The target is a pyridoxamine 5'-phosphate oxidase family protein from Actinomycetota; the chain shown may be only one domain of it. The binder is a nanobody, numbered sequentially along the chain shown. Structures and binding effects alike are computed, not measured, and any of them may be mistaken.

Target sequence: MSIQIALEDLVELAPEYGPSAYAVVGTDAGPPRITHSPVTFTPHGELVVDIGRSSHRALAERPALALLWPATNEQSMSLIVDCEVVGSLDLDDGGEVRLRPTGAVRHRPA
Starting design: EVQLVESGGGVVQPGGSLRLSCVASRIDFGPGSKAWYRQTPGNQRDWLATILEDGSAIYADSVKGRFTVSRDNAKNTVYLQMNSLRPEDTALYYCRDTRKDYWGQGTLVTVSS

In silico complex, binder last:
Amino acid sequence: MSIQIALEDLVELAPEYGPSAYAVVGTDAGPPRITHSPVTFTPHGELVVDIGRSSHRALAERPALALLWPATNEQSMSLIVDCEVVGSLDLDDGGEVRLRPTGAVRHRPA
Amino acid sequence: EVQLVESGGGVVQPGGSLRLSCVASRIDFGPGSKAWYRQTPGNQRDWLATILEDGSAIYADSVKGRFTVSRDNAKNTVYLQMNSLRPEDTALYYCRDTRKDYWGQGTLVTVSS
Repeated sequence: MSIQIALEDLVELAPEYGPSAYAVVGTDAGPPRITHSPVTFTPHGELVVDIGRSSHRALAERPALALLWPATNEQSMSLIVDCEVVGSLDLDDGGEVRLRPTGAVRHRPA
Repeated sequence: EVQLVESGGGVVQPGGSLRLSCVASRIDFGPGSKAWYRQTPGNQRDWLATILEDGSAIYADSVKGRFTVSRDNAKNTVYLQMNSLRPEDTALYYCRDTRKDYWGQGTLVTVSS
């Protein structure tokens, strides 16, 4: 079960979830890349994720990803944020990527 | 319905230049990322370049230094400037809106003496 979250509410919701999320980056062939990565919410509605070089290379072709903060207990809900890459790709070194959220849901474990 | 239309392809000699255009027909294509690909018969589409929302660009090694992608958001248009063309650049060139996975129909570039 998913509950839609208004994008302007993400900054106020973020403190419930901690400073890291699972970044899910699609690939052309095979499973997506998934890494537990630091995420910062900015006051202007962007997010910043710190991810490795191989994720930057996958994003060059498909500059979208999802961020997942899992639920920590039976009374909490996971947070899933879909994002587009705004800038800061570095195919040689990786690092911080600037993201714009495009959709957000809270998800209840079964 | 969203349409992407590529144009500017043609026949050029090796070492020549072409500028391709990709025009989107819908306002909801906004500032999102756009990409260029090319394809030869019997092969998969090869990624060439992506221009991000902030205007920065990333290139495949095979075209870096020869091709330049740019955008004009007021005209809802993305460009690919191709310089120092080689016979192996002969292909059907596509633009793509990476947010919605929309593709154009392609414009043919032939590099031949």

The starting design is the first incumbent. Its second loop, CDR2, lies over a nonpolar patch of the target. Binder Leu52 packs on target Pro63, Val85, Gly87 and Leu89, while Ile58 covers Leu89 and Leu91. Charges flank this patch: binder Glu53 and Asp54 form salt bridges with target Arg100 and Arg98, and Asp54 also pairs backbone to backbone with Val86. Nearby, the side chain of Thr50 hydrogen-bonds to the backbone of target Ala60. From CDR3, Arg96 reaches the backbone of target Glu61, Thr98 packs on Pro63, and Arg99 lies against Glu84. Framework residues Tyr37 and Trp47 add contacts at Ala60 and Glu61. Each candidate below is compared with the incumbent of the moment.

What does Ser33Trp do? Ser33, in the binder's CDR1, only grazes target Pro63 and Val85.
Prediction: the change is predicted to diminish binding, and the incumbent stays. Trp33 packs on target Pro63, Ala64 and Glu84, but binder Leu52 loses Val85, Gly87 and Leu89. The large ring probably disturbs Leu52's packing.

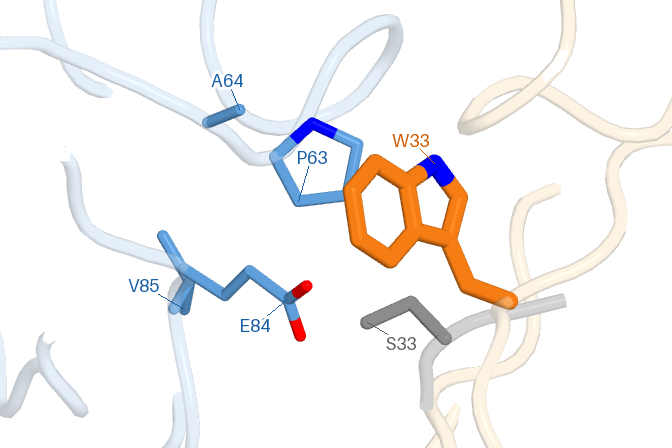
Close-up of Ser33Trp near target Pro63, Ala64, Glu84 and Val85, with the old side chain in gray, the new one in orange and the target's residues in blue. The close-ups each come from a single predicted structure, whose polar contacts are dashed; the text counts only contacts that most of the models share.

How does the interface respond to Arg96Pro? The side chain of Arg96, in CDR3, hydrogen-bonds to the backbone of target Glu61, though it also sits near the like-charged Arg62.
Prediction: this candidate is far inferior by the score, so the incumbent is kept. The model offers no trustworthy placement, leaving no new contacts to read. Proline's side chain cannot make that hydrogen bond, which may be part of the cost.

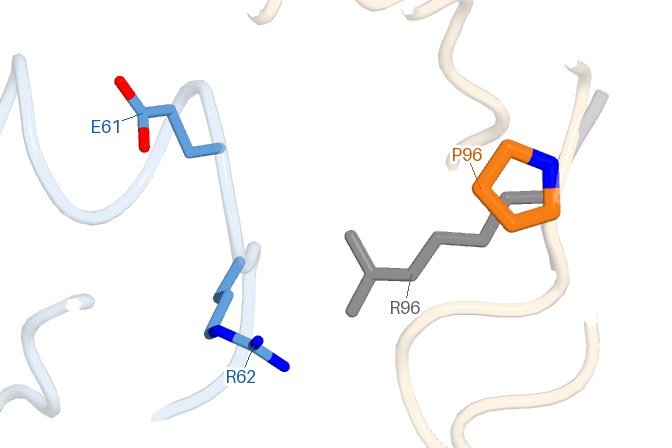
Close-up of Arg96Pro beside target Glu61 and Arg62.

What follows from Asp54Lys? Asp54, in CDR2, has a salt bridge with target Arg98 and both packs on and pairs with Val86 through the backbone.
Prediction: predicted affinity is much lower, and the incumbent remains. No dependable pose emerges. A likely reason is that the change puts a positive charge where the target already has one, at Arg98.

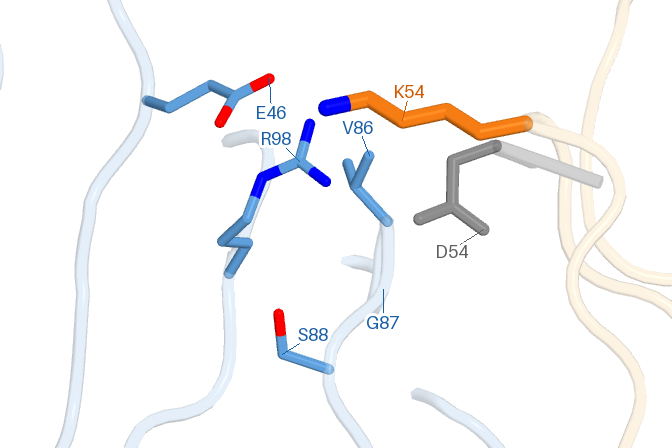
Close-up of Asp54Lys, laid onto the earlier design's pose, with target Glu46, Val86, Gly87, Ser88 and Arg98.

Does Thr98Ser alter the fit? Thr98, in CDR3, packs on target Pro63.
Prediction: the candidate performs about level with the incumbent, which is retained. Ser98 still packs on Pro63, and binder Ser33 now touches that proline too. The two side chains are both small and polar, so a near-tie is plausible.

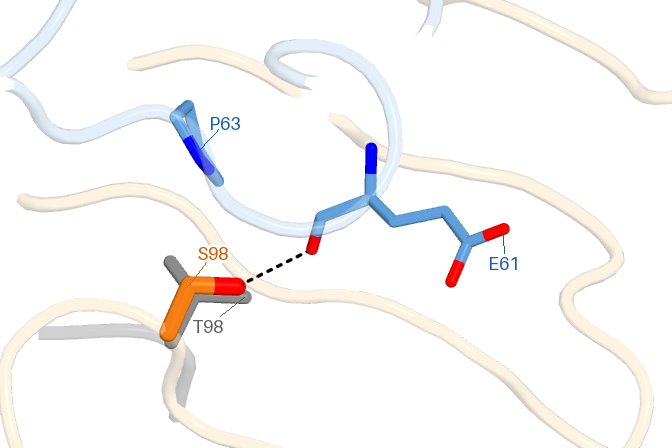
Close-up of Thr98Ser near target Glu61 and Pro63.

What about Thr98Pro at the same position? The old threonine's contact is again the one with target Pro63.
Prediction: the change is predicted to boost binding, and it is carried forward. Pro98 packs on Pro63, and Ser33 gains a contact there, but the serine candidate showed both features without an advantage. The contacts therefore don't explain the gain; proline's less polar, more rigid character may contribute.

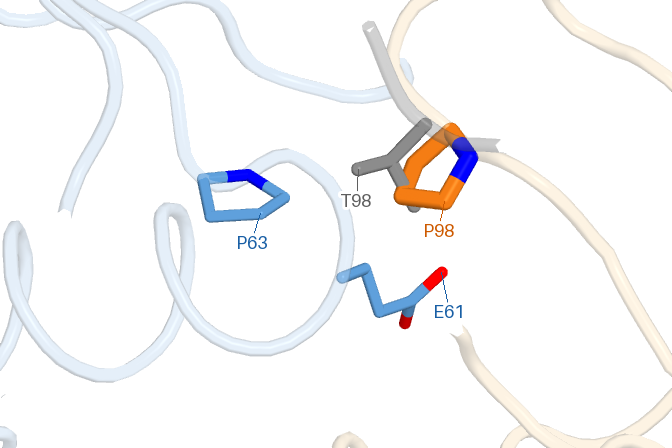
Close-up of Thr98Pro near target Glu61 and Pro63.

Now the incumbent carries Pro98. What does Ser56Arg do to it? Ser56, in CDR2, lies at the fringe of target Gly87 and Ser88.
Prediction: the candidate strongly underperforms in silico, so Ser56 stays. Arg56 gains a hydrogen bond to target Ser88, and binder Ile58 reaches Ala60. Yet Leu52 loses Gly87 and Leu89, and Glu53 loses its packing on Val86. The long, charged side chain may be disrupting the nonpolar contacts around it.

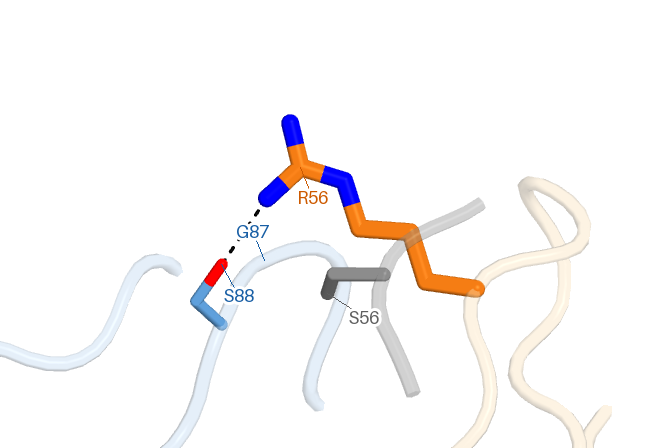
Close-up of Ser56Arg beside target Gly87 and Ser88.

How much depends on the charge removed by Asp54Leu? Asp54 still forms its salt bridge with target Arg98, along with its packing and backbone pairing at Val86.
Prediction: binding is predicted to be essentially unchanged, and the incumbent is kept. Leu54 preserves both links to Val86 but gives up the salt bridge. Binder Leu52 and Ser56 gain packing on Ser88, while Leu52 loses Leu89. Unlike lysine, leucine is neutral and brings no repulsion toward Arg98, which may be why it is tolerated.

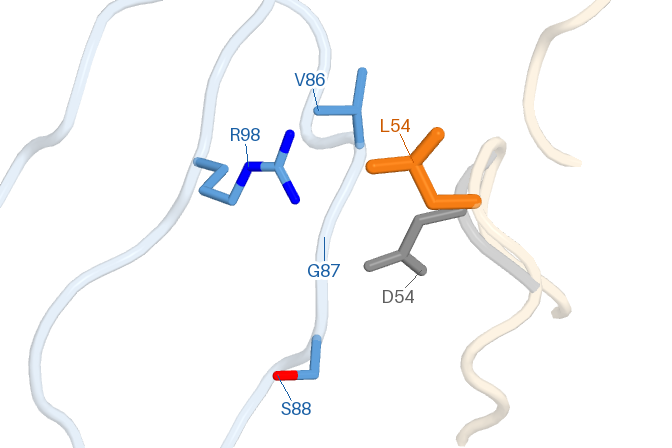
Close-up of Asp54Leu with target Val86, Gly87, Ser88 and Arg98.

Can a shorter acid serve, as in Glu53Asp? Glu53, in CDR2, forms a salt bridge with target Arg100, packs on and pairs through the backbone with Val86, and sits near the like-charged Glu84.
Prediction: the candidate is neither clearly superior nor inferior by the score, so the incumbent remains. Asp53 keeps the salt bridge and the packing on Val86, though the backbone pairing is no longer seen. Retaining the negative charge opposite Arg100 probably matters more than the side chain's length.

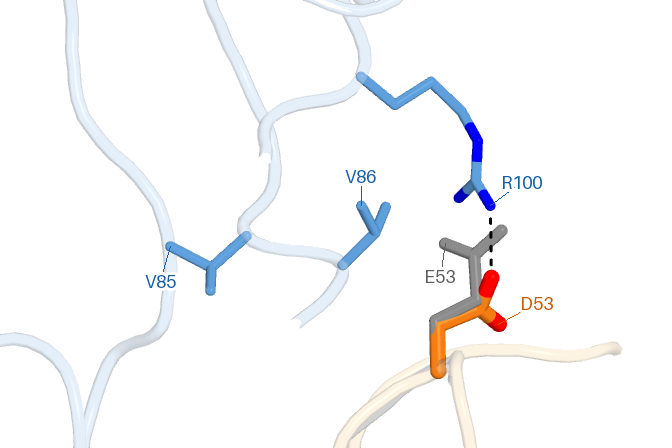
Close-up of Glu53Asp with target Val85, Val86 and Arg100.

What does the hydroxyl contribute in Tyr59Phe? Tyr59, near the end of CDR2, comes only marginally close to target Leu91.
Prediction: predicted affinity stays about the same, and Tyr59 is retained. Phe59 has the same marginal contact. The lost hydroxyl had no recorded partner on the target, which fits the flat result.

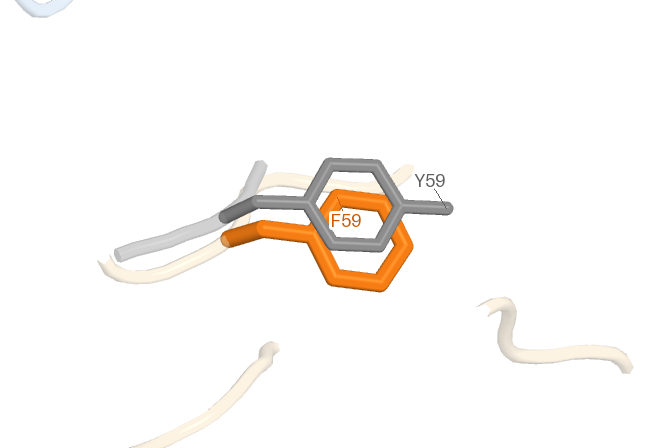
Close-up of Tyr59Phe, with no target residue close enough to be drawn.

How does CDR1 take Ser33Ile? In the incumbent, Ser33 packs on target Pro63.
Prediction: the change is predicted to diminish binding severely, and it is dropped. The modelled complex has no reliable arrangement, so replacement contacts cannot be judged. Isoleucine's extra bulk is a plausible culprit.

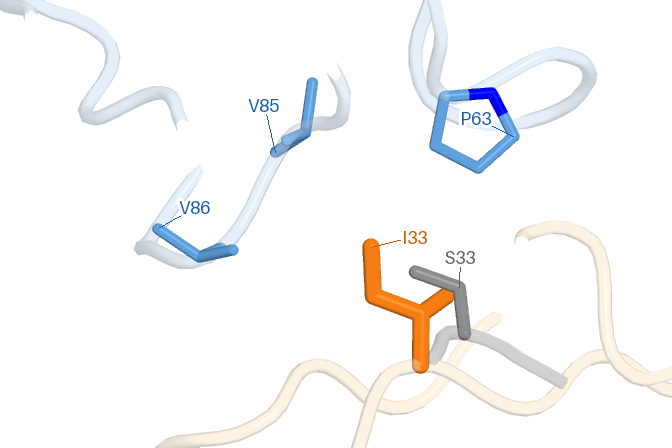
Close-up of Ser33Ile near target Pro63, Val85 and Val86.

Does an aromatic ring with a hydroxyl fare differently, in Ser33Tyr? The starting contact is the same one, between Ser33 and target Pro63.
Prediction: the incumbent outperforms this candidate in silico and holds its place. Tyr33 packs on Pro63 and Glu84, and binder Tyr37, Thr50 and Ile58 gain contacts with Glu61, Pro63 and Ala60 respectively. Against that, Leu52 loses Val85, Gly87 and Leu89. The ring's size probably comes at Leu52's expense.

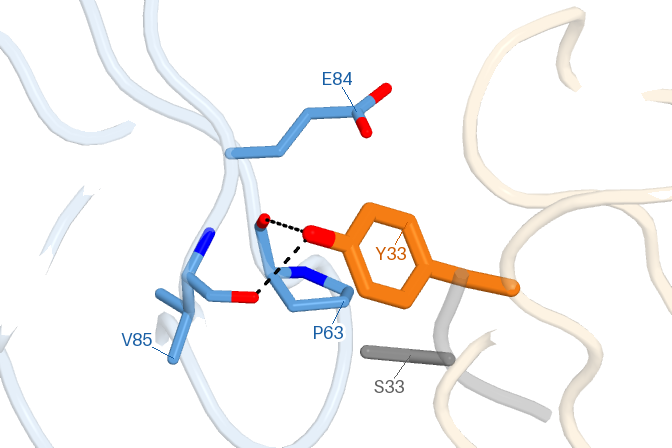
Close-up of Ser33Tyr near target Pro63, Glu84 and Val85.

What happens when a nonpolar side chain is trimmed, in Ile58Val? Ile58, in CDR2, packs on target Leu89 and Leu91.
Prediction: the candidate is superior by the score and becomes the incumbent. Val58 keeps both leucines and adds Ala60, although binder Leu52 loses Pro63. Valine is still nonpolar but smaller, and may simply fit better here.

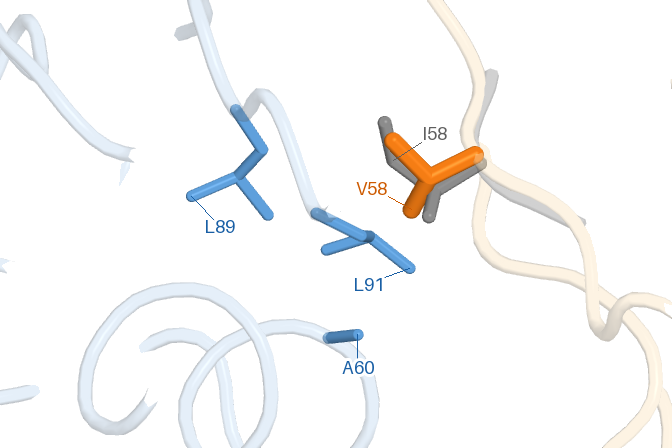
Close-up of Ile58Val with target Ala60, Leu89 and Leu91.

With Pro98 and Val58 in place, what does Leu52Ala cost or gain? Leu52, in CDR2, packs on target Val85, Gly87 and Leu89.
Prediction: predicted affinity is far lower, so Leu52 stays. No convincing pose is found. Alanine is nonpolar too, but probably too small to fill leucine's place.

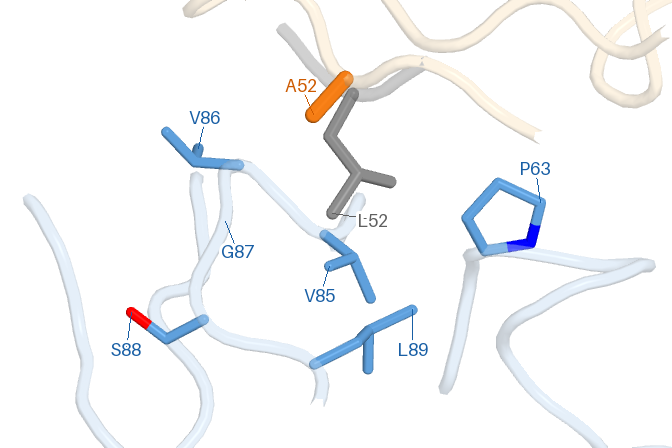
Close-up of Leu52Ala, laid onto the earlier design's pose, with target Pro63, Val85, Val86, Gly87, Ser88 and Leu89.

Does Ser33Trp behave differently on this newer background? Ser33 now packs on target Pro63.
Prediction: this candidate is greatly inferior by the score, and the incumbent remains. Trp33 touches Leu59, Ala60, Pro63, Val85 and Leu89, and hydrogen-bonds to the backbone of Val85. Binder Asp54, however, loses its packing on Val86. That one loss hardly accounts for so large a drop; the bulky ring may strain the fit in ways the contacts don't show.

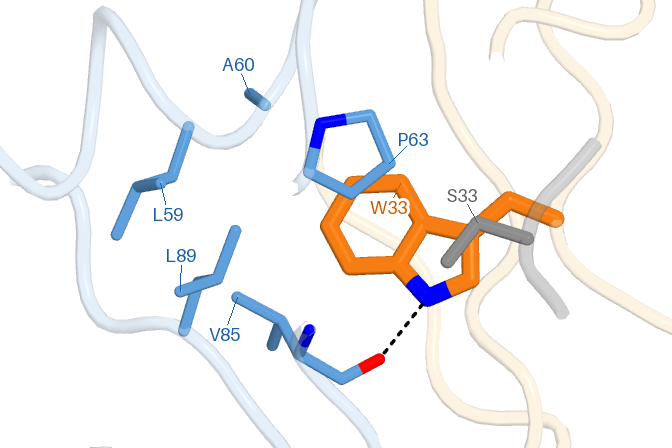
Close-up of Ser33Trp on the newer background with target Leu59, Ala60, Pro63, Val85 and Leu89.

What if position 58 grows instead, through Val58Phe? Val58 packs on target Ala60, Leu89 and Leu91.
Prediction: the change is predicted to weaken binding, and Val58 is kept. Phe58 touches the same three residues, and Leu52 regains Pro63. Elsewhere, Trp47 loses Leu91, and Asp54 loses both its packing on Val86 and its salt bridge with Arg98. The larger ring seems to disturb its neighbors.

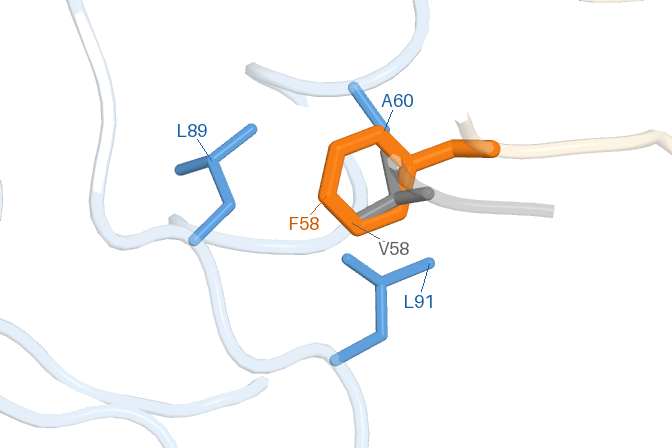
Close-up of Val58Phe with target Ala60, Leu89 and Leu91.

How does the site receive a charge in Thr50Asp? The side chain of Thr50, in CDR2, hydrogen-bonds to the backbone of target Ala60.
Prediction: the candidate falls far behind the incumbent in silico, so Thr50 remains. The model yields no firm placement. The new negative charge would lie close to target Glu61, also negative, and repulsion is a likely contributor.

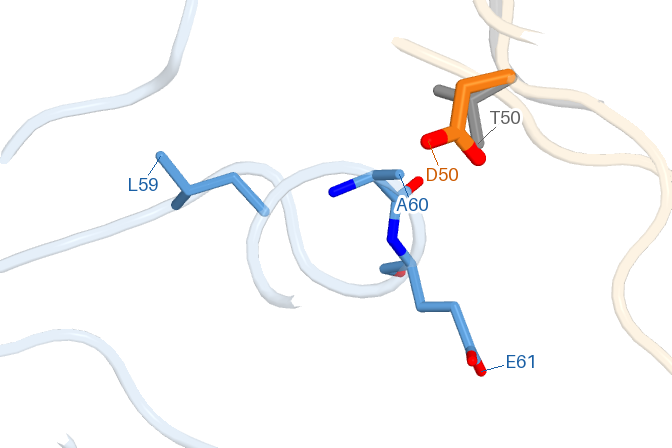
Close-up of Thr50Asp, laid onto the earlier design's pose, with target Leu59, Ala60 and Glu61.

What does Arg99Leu change in CDR3? Arg99 packs on target Glu84, with no salt bridge recorded.
Prediction: predicted affinity is higher, and the change is carried forward. Leu99 packs on Arg62, Pro63, Ala64 and Glu84. Binder Leu52 regains Pro63, while Ser33 loses its packing there. A nonpolar side chain probably suits Pro63 and Ala64 better than a charged one.

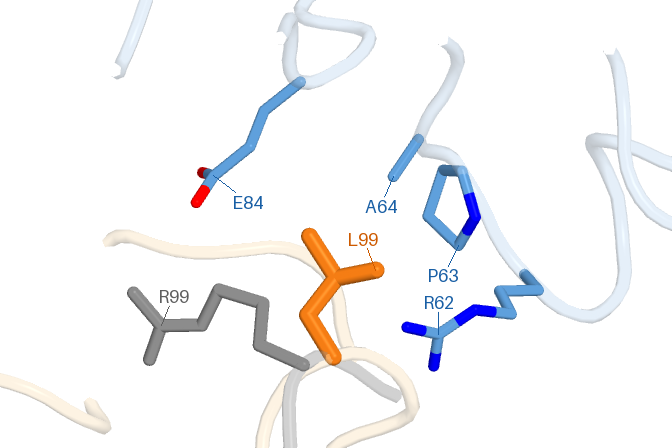
Close-up of Arg99Leu with target Arg62, Pro63, Ala64 and Glu84.

And with Leu99 present, how does Ser33Leu fare? Ser33 is back to a marginal contact with target Pro63 and Val85.
Prediction: the change is predicted to diminish binding by a large margin, and the incumbent keeps Ser33. Leu33 packs on Pro63, but Leu52 loses both Pro63 and Val85, and Glu53 no longer sits near Glu84. The added bulk probably displaces Leu52's better-placed contacts.

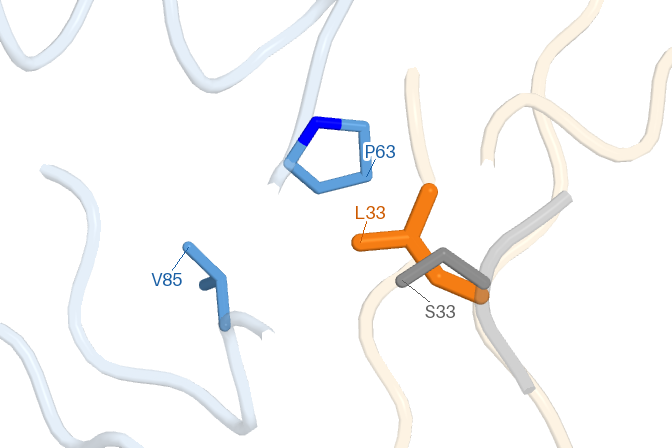
Close-up of Ser33Leu near target Pro63 and Val85.

The best design overall is therefore the incumbent with Thr98Pro + Ile58Val + Arg99Leu, which is predicted to bind far better than the starting design.

Final design: EVQLVESGGGVVQPGGSLRLSCVASRIDFGPGSKAWYRQTPGNQRDWLATILEDGSAVYADSVKGRFTVSRDNAKNTVYLQMNSLRPEDTALYYCRDPLKDYWGQGTLVTVSS

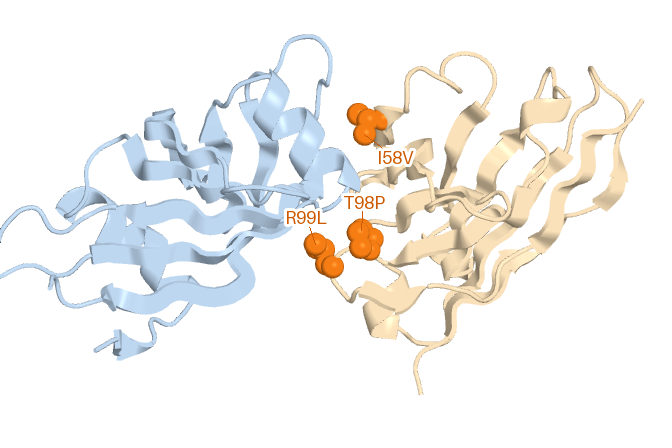
The whole final complex, with the target in pale blue, the binder in pale orange and the side chains that differ from the start as orange spheres.

What does this target want from a binder? The predictions favor a nonpolar core with charges at its edge. Position 52 needs leucine's bulk over target Pro63, Val85, Gly87 and Leu89; alanine fares far worse. Position 58 favors valine against Leu89 and Leu91, ahead of isoleucine and phenylalanine. At position 99, leucine is favored over arginine beside Pro63 and Ala64. Proline is favored at 98, for reasons the contacts leave open.

Around that core, an acid at 53 suits target Arg100, whether glutamate or aspartate. Position 54 tolerates aspartate or leucine, but lysine near Arg98 is disfavored. Thr50 is worth keeping for its hydrogen bond to Ala60, and aspartate there is best avoided. Arg96 should be changed with caution: proline did badly there, yet arginine's hydrogen bond to Glu61 is absent from the final design's modelled contacts, so its role is uncertain.

Small side chains are favored at the crowded edges. Serine at 33 outperforms tryptophan, isoleucine, tyrosine and leucine in silico, and serine at 56 is preferred to arginine. The broader lesson is that a new contact is not automatically a gain: several candidates touch more of the target at the changed position, yet are predicted to bind less well.